Target, an adhesin from Methanobrevibacter sp. (possibly one domain of it): MLYIDNDNNITLTRSDNATLELTVKDDGMTYDFSNDLVQFTVKRNTVTETVIFQKTFTAGVILIEPSDTSTLNYTDLVYDVQLIKQGGGVYTVIPPRKFTIAEEVNFNVTG
Starting nanobody, numbered sequentially along the chain shown: EVQLVESGGGLVQAGGSLRLSCVASGIITEDYAMAWYRQPPGNERDWVATIGKNKAFYADSVKGRFTVSRDNAKNTLYLQMNSLEPEDTATYYCWDYLRKIWGQGTLVTVSS

In silico complex, binder last:
Amino acid sequence: MLYIDNDNNITLTRSDNATLELTVKDDGMTYDFSNDLVQFTVKRNTVTETVIFQKTFTAGVILIEPSDTSTLNYTDLVYDVQLIKQGGGVYTVIPPRKFTIAEEVNFNVTG
Amino acid sequence: EVQLVESGGGLVQAGGSLRLSCVASGIITEDYAMAWYRQPPGNERDWVATIGKNKAFYADSVKGRFTVSRDNAKNTLYLQMNSLEPEDTATYYCWDYLRKIWGQGTLVTVSS
């Protein structure tokens, strides 16, 4: 299950495949970032240097694979989206937001 | 702790070529954005090139002469510099966008 609320907070079930699509608005108009390097970065919190995983948007999308979340010890993570332009400048497209891993509960108990 | 170590700098005559290497002590994935910067003597550090997944950007002053590349199996970033000019004289640094760390630099001197 993948859910994204109106504030760009993400909830994803552990080990699910997910496709995330990015739309960027500039003064109310869709911004074309096809020539920029756009990265989705997941961390435990905003102060750690350690990155959990990073994806690069290709054709407007990223793919989150089961291996990205299957072994994580944390369920309450943060992410951001940053853009790198010609000239090397770095710009934040989505500031730090929640990335929450939802668990599946197995009720298949045989007795 | 991840560290970046540049090498391959030296003295070369104008028109010559050099290949710089930047070895990372940590794993580099294909999604990993990295860059080369250079600092000419007595000047500020200038952007040279950036490489990410399937994209590379170059400063106008080096387009067509410099090529950035990487070998993820070796955790290494490269800068191939051709048709070198005295204006390319600088200490060259690699930059890790993700970890926000610099290497120690490697000096390139281009003589006329």
All structures here are computed models, and whether a mutation helps, hurts or leaves binding unchanged was also judged by computation, not measured, so real binding remains unknown.

The first design carries two mutations in CDR2, Lys53 to Thr and Phe57 to Trp. It is predicted to bind far worse than the reference, which remains the starting nanobody. In the reference, Lys53 lies against the target's Thr56, while Phe57 covers Asp36, Leu37, Lys85 and Gln86. With both changed, the model finds no reliable placement at either position. Threonine is much shorter than lysine and may give up contact with Thr56, but the pair cannot show which mutation does the harm.

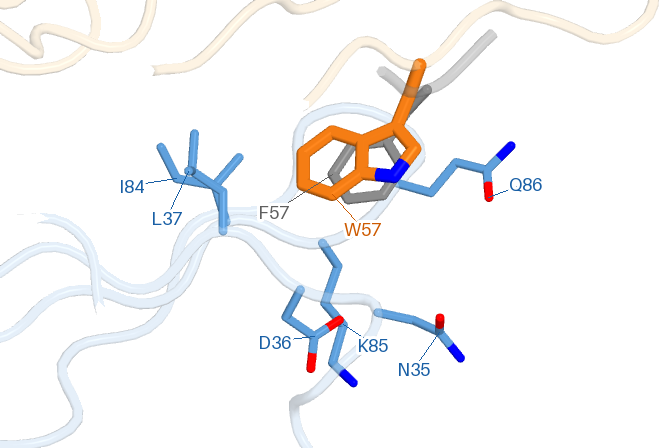
Phe57 to Trp, with the old side chain in gray, the new one in orange and target residues including Asp36, Leu37, Lys85 and Gln86 in blue. These views use one predicted model apiece and draw its polar contacts as dashes; the discussion ignores those that don't recur across predictions.

The next design, again in CDR2, changes Ala56 to Leu and Phe57 to Arg. It too scores far below the reference in predicted binding, so the reference is unchanged. Ala56 has no steady contact with the target, whereas Phe57 sits on the Asp36, Leu37, Lys85 and Gln86 patch. Neither new side chain is placed with confidence. Arginine exchanges a nonpolar ring for a positive charge close to the target's Lys85, a plausible source of repulsion, though the bulkier Leu56 may share the blame.

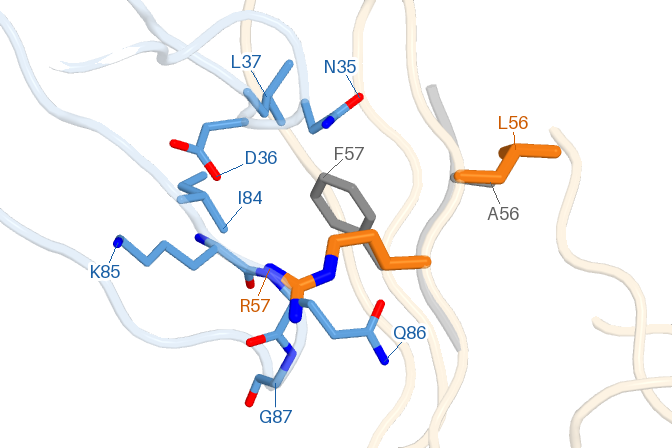
Phe57 to Arg and Ala56 to Leu, laid onto the earlier design's pose, near the target's Asp36, Leu37, Lys85 and Gln86.

Lys55 to Leu and Phe57 to Leu come together in the following design, which is predicted to bind about as well as the reference; the reference is kept. Lys55 originally uses its side chain to hydrogen-bond the backbone of the target's Ser34 and Asp36. Leu55 cannot do that, but it still rests on Asn35 and Asp36. Leu57 makes only light contact with Asn35, Ile84, Lys85 and Gln86. Elsewhere, the binder's Tyr97 gains a hydrogen bond to the backbone of Gly88, which may offset part of the loss.

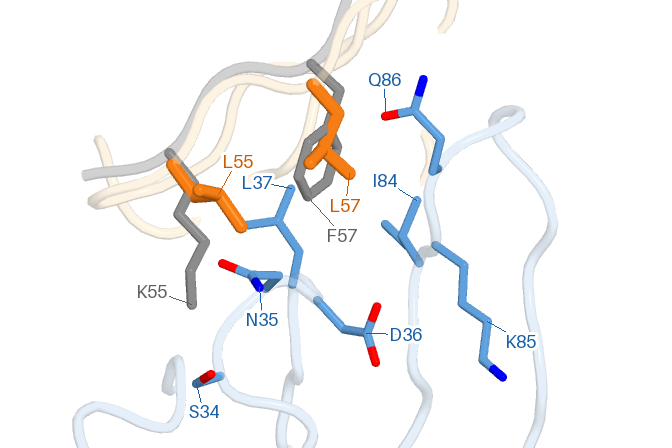
Phe57 to Leu and Lys55 to Leu, beside the target's Ser34, Asn35, Asp36 and Leu37.

Next, Asp31 in CDR1 becomes Gly and Tyr58 in CDR2 becomes Phe. Predicted binding is essentially level with the reference, which stays in place. Asp31's side chain hydrogen-bonds both the backbone and the side chain of the target's Thr56. Glycine has no side chain to do this, though its backbone keeps the hydrogen bond to Gln39. Phe58 likewise keeps the backbone bond to Gln86, which does not depend on tyrosine's hydroxyl. The binder's Tyr32 now leans on Val51, a possible compensation.

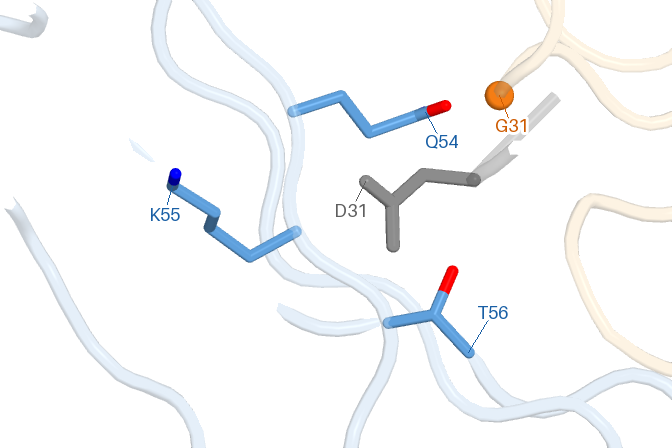
Asp31 to Gly, with the target's Gln54, Lys55 and Thr56.

Another design pairs Tyr58 to Trp with Leu98 to Met, the latter in CDR3. It scores about the same as the reference, so nothing is carried forward. Trp58 preserves the backbone hydrogen bond to the target's Gln86. Leu98 had rested on Val51; Met98 instead touches Thr41 and Gln54, and its backbone bonds to Lys43. The binder's Asn54 also gains hydrogen bonds to the target's Phe57 backbone and Thr58. The contacts are rearranged rather than simply lost, which may be why the prediction hardly moves.

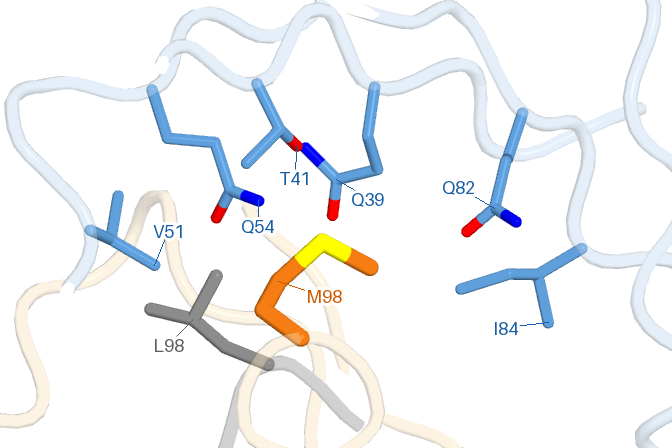
Leu98 to Met, with target residues including Thr41, Val51 and Gln54.

Phe57 to Tyr and Tyr58 to Ser form the next pair, and this design is predicted to impair binding; the reference stands. The contacts alone would not suggest it. Tyr57 still covers Asp36, Leu37, Lys85 and Gln86, and adds hydrogen bonds to the backbone of Asn35 and Leu37. Ser58 keeps its backbone bond to Gln86, and the binder's Asn54 gains one to the target's Thr58. A cost for burying tyrosine's polar hydroxyl is possible, but the contacts leave the result unexplained.

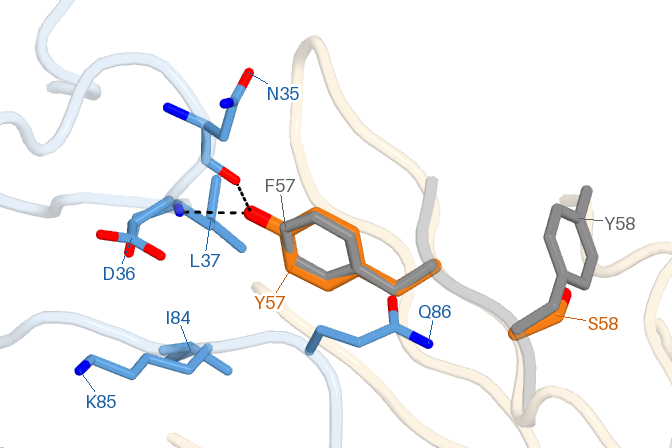
Phe57 to Tyr and Tyr58 to Ser, near the target's Asn35, Leu37, Lys85 and Gln86.

Two small residues are enlarged in the design that follows: Ala33 to Asn in CDR1 and Gly52 to Phe in CDR2. It is predicted to bind far worse, and the reference is retained. Ala33 only brushes the target's Leu37, Gln39 and Ile84, and Gly52 grazes Leu37. The model cannot place either replacement reliably. Both positions lie close to the target's strands, so the added bulk probably does not fit, with phenylalanine the larger intrusion.

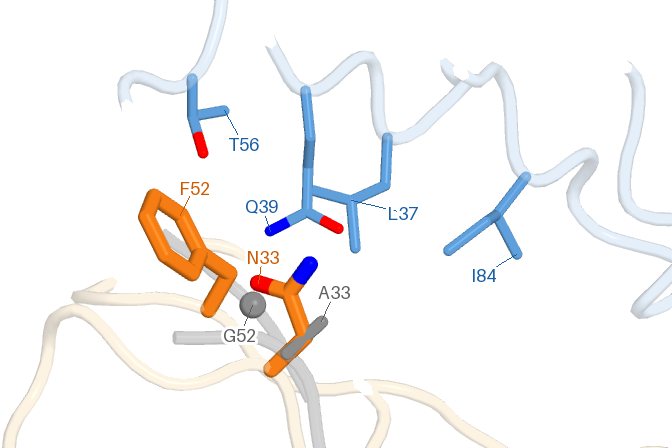
Ala33 to Asn and Gly52 to Phe, close to the target's Leu37, Gln39 and Ile84.

Tyr32 to Met in CDR1 and Tyr97 to Glu in CDR3 are tried together next. The predicted result matches the reference closely, so the reference does not change. Met32 skims the target's Gln39 and Gln54 just as Tyr32 did. More surprisingly, Glu97 still lies against Ile84 and Val90, the nonpolar pair that Tyr97 covered. A charged group is not an obvious partner for those residues, but the carbon part of its side chain may be enough to maintain contact.

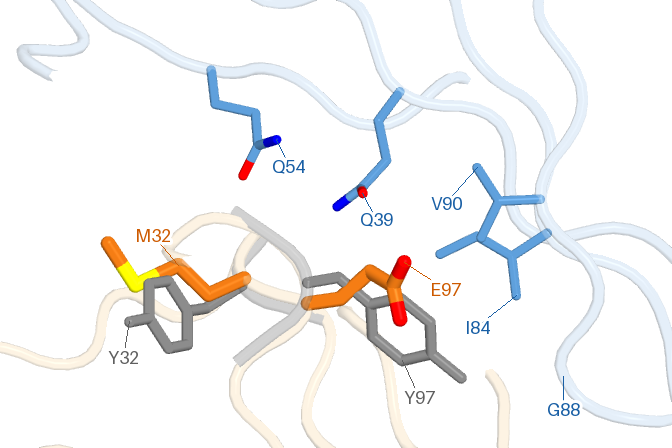
Tyr97 to Glu and Tyr32 to Met, with the target's Ile84, Val90, Gln39 and Gln54.

Now Asp31 becomes Glu and Leu98 becomes Thr. This design is predicted to improve binding, and it becomes the new reference. Glu31 retains every hydrogen bond of Asp31, to Gln39 and Thr56 of the target, and also reaches Gln54 and Lys55. Thr98 trades the contact with Val51 for a hydrogen bond to Gln54, while Tyr32 now rests on Val51. The longer acid beside a target lysine, and a polar residue facing Gln54, both make chemical sense, but the gain cannot be divided between them.

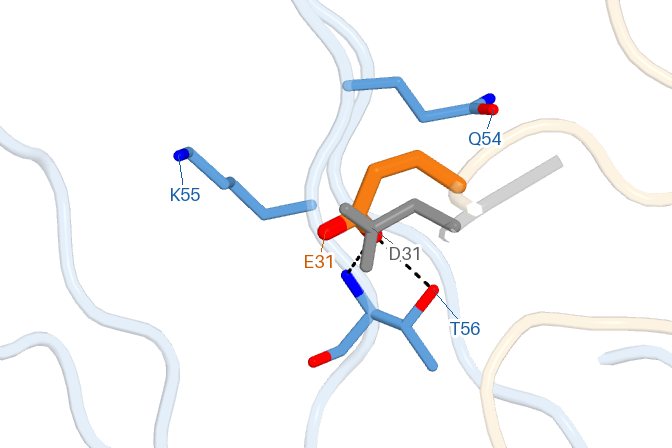
Asp31 to Glu, with the target's Gln54, Lys55 and Thr56.

From this reference, Glu31 is changed to Lys and Lys55 to Asn. The design is predicted to bind far worse and is not carried forward. Glu31 had been bonded to Thr56 and in contact with Gln54 and Lys55 of the target; the binder's own Lys55 had bonded the Ser34 backbone and covered Asn35 and Asp36. Neither replacement has a trustworthy placement. Lys31 puts a positive charge where an acid had met the target's Lys55, so repulsion is likely, though the shorter Asn55 may also contribute.

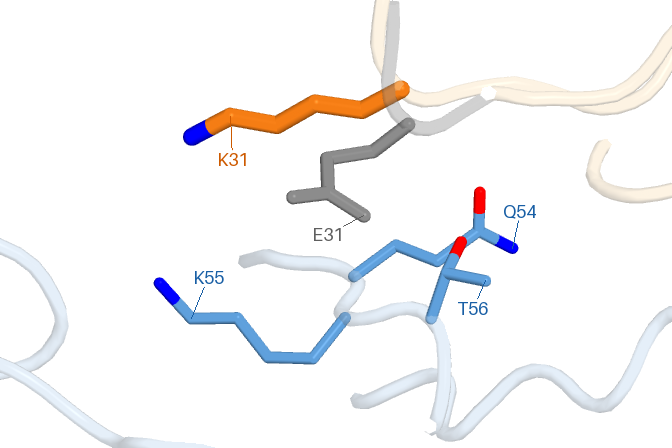
Glu31 to Lys, beside the target's Gln54, Lys55 and Thr56.

Phe57 to Trp returns in the next design, this time with Tyr58 to Thr. It scores level with the reference, which remains. Trp57 covers the same four target residues as Phe57 and adds Ile84, as a large aromatic side chain can. Thr58, however, loses the backbone hydrogen bond to Gln86 and merely grazes it. The binder's Lys100 gains a bond to Gln82. Tryptophan at 57 is therefore not ruinous in itself here, which casts some suspicion on Lys53 to Thr in the first design.

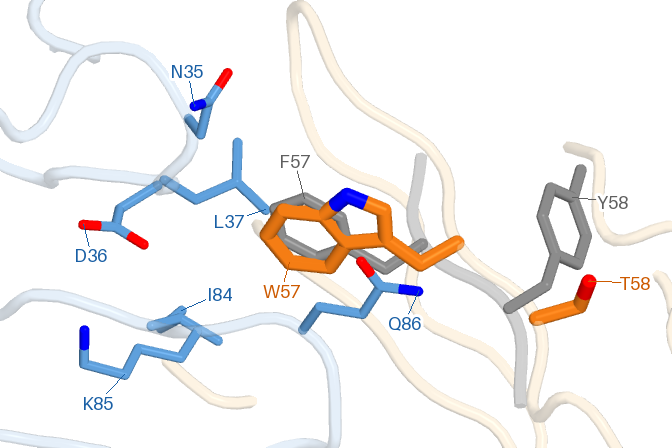
Phe57 to Trp and Tyr58 to Thr, with the target's Leu37, Ile84, Lys85 and Gln86.

Tyr32 to Arg and Thr50 to Leu, in CDR1 and CDR2, make up the following design. Its predicted binding is about equal to the reference, so the reference holds. Arg32 leaves Val51 and hydrogen-bonds the target's Gln54, while Leu50 settles onto Leu37 and Ile84, a natural nonpolar match. Val2 also reaches the target's Glu49, and Ala33 gains a backbone bond to Gln39. Against this, Glu31 loses its backbone bond to Gln39, and Lys55 bonds the Asp36 backbone but no longer lies against Asn35 and Asp36. Gains and losses may roughly cancel.

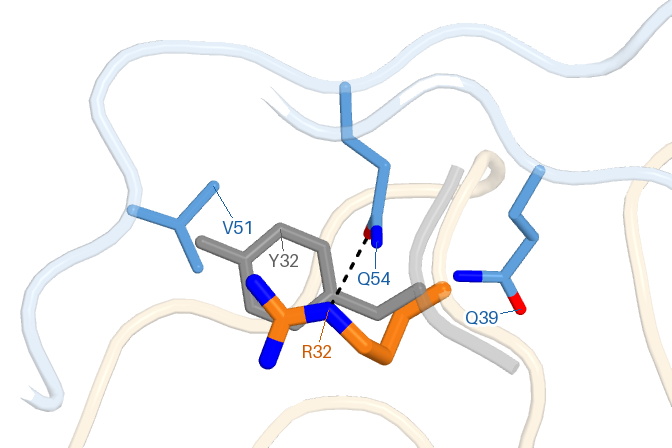
Tyr32 to Arg, near the target's Gln39, Val51 and Gln54.

A milder pair follows: Tyr32 to Phe and Lys100 to Arg, the second in CDR3. Predicted binding is again no different from the reference, which is kept. Phe32 stays on the target's Val51 and gains a backbone hydrogen bond to Gln54. Arg100 brushes Gln82 as lightly as Lys100 did. Both mutations preserve the general character of the side chain, aromatic in one case and positive in the other, in keeping with so small an effect.

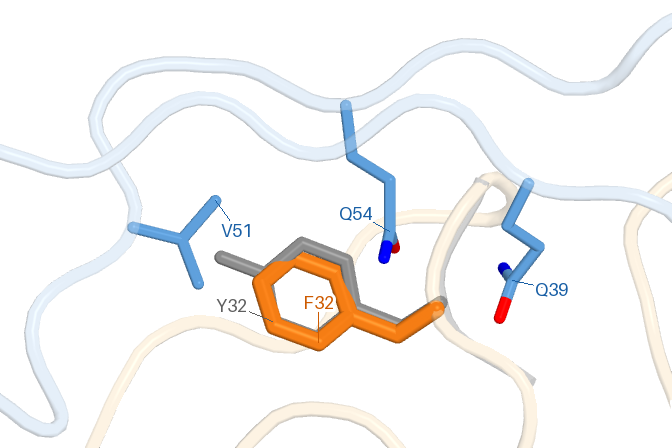
Tyr32 to Phe, with the target's Gln39, Val51 and Gln54.

In CDR2, Asn54 is changed to Ser and Lys55 to Gly. This design falls far below the reference in predicted binding, and the reference stays. Asn54 had hydrogen-bonded the target's Thr58; Ser54 only skims Leu37. Lys55 had bonded the Ser34 backbone and covered Asn35 and Asp36; Gly55 has no steady contact at all. Losing the whole side chain at 55 is a likely cause, since Leu55 earlier kept its hold on Asn35 and Asp36 without such a drop. Ser54 may add to the damage.

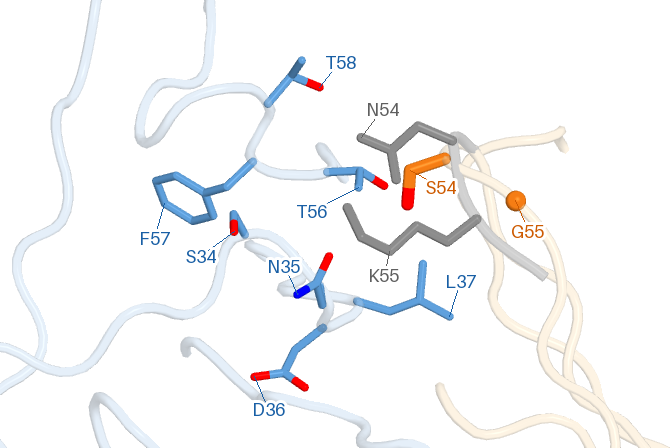
Lys55 to Gly and Asn54 to Ser, near the target's Ser34, Asn35, Asp36 and Thr58.

CDR3 is altered next, with Tyr97 to Arg and Lys100 to Tyr. The design is predicted to bind far worse, leaving the reference as it was. Yet Arg97 still lies along the target's Ile84 and Val90 and gains a hydrogen bond to Gln82. Tyr100 lightly touches Lys43 and Gln82, and the binder's Phe57 adds Ile84. The one recorded loss is Trp47's contact with Gln86. That seems too little to account for so large a drop, so the cause remains open.

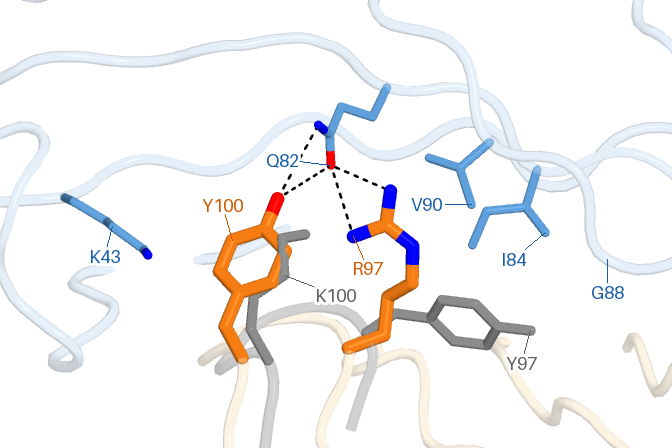
Tyr97 to Arg and Lys100 to Tyr, with the target's Gln82, Ile84, Val90 and Lys43.

The next design joins Tyr32 to Gln in CDR1 with Phe57 to Met in CDR2. It is predicted to bind better than the reference and replaces it. Gln32 gives up Val51 for light contact with the target's Gln39 and Gln54. Met57 keeps Leu37 and Lys85 but releases Asp36 and Gln86, and Lys55 also loses its contact with Asp36. Glu31 gains a backbone hydrogen bond to Thr56. Methionine's flexible, nonpolar side chain may suit Leu37, but the contact changes are mixed and the two mutations are not separated.

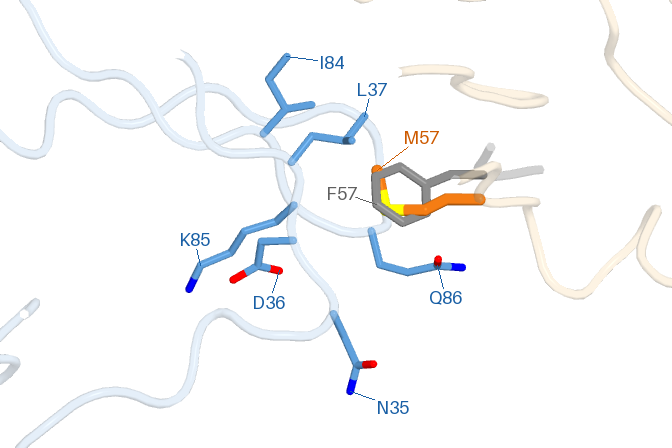
Phe57 to Met, with the target's Asp36, Leu37, Lys85 and Gln86.

That design is the best of the series, predicted to bind better than the starting nanobody, with a modelled interface of moderate confidence. It combines Asp31 to Glu, Tyr32 to Gln, Phe57 to Met and Leu98 to Thr.
Best design: EVQLVESGGGLVQAGGSLRLSCVASGIITEEQAMAWYRQPPGNERDWVATIGKNKAMYADSVKGRFTVSRDNAKNTLYLQMNSLEPEDTATYYCWDYTRKIWGQGTLVTVSS

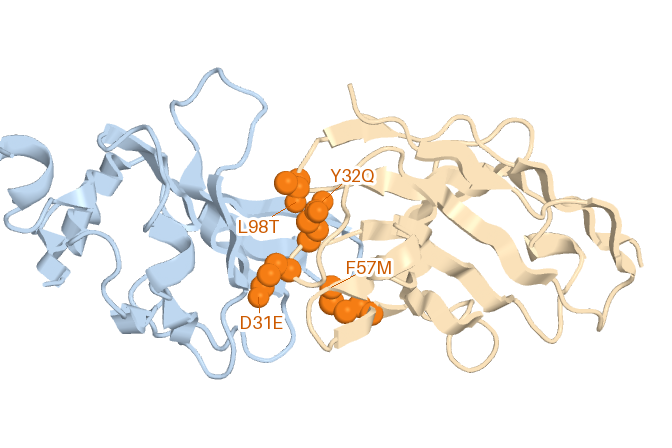
The whole final complex, with the target in pale blue, the binder in pale orange and the side chains that differ from the start as orange spheres.

What the predictions favor on this target is a polar rim around a nonpolar center. At 31, an acid suits Thr56 and the nearby Lys55, and glutamate appears in the best design; glycine was tolerated in one pair, while lysine belonged to a pair that failed badly. At 55, a side chain long enough to reach the Ser34 to Leu37 stretch looks important: lysine serves well, leucine was tolerated, and glycine and asparagine appeared only in pairs that fell sharply. At 98, threonine can bond Gln54, although methionine also held level.

Position 57 needs a mainly nonpolar side chain over Leu37 and Lys85. Methionine is in the best design, leucine and tryptophan can hold level, and arginine and tyrosine came with losses. At 58, the backbone bond to Gln86 survives several side chains, so their identity seems less critical, though serine came in a weaker pair. Tyr97 covers Ile84 and Val90; glutamate was tolerated there, but arginine is a risk. Position 32 accepts many side chains, including glutamine.

It seems wise to keep 33 and 52 small, and to leave Ala56, Lys53 and Asn54 alone, since changing them accompanied large predicted losses. Trp47, which lies over Gln86, Gly87 and Gly88, was never varied. Because every design changed two residues at once, these are leanings to test one mutation at a time, not settled rules.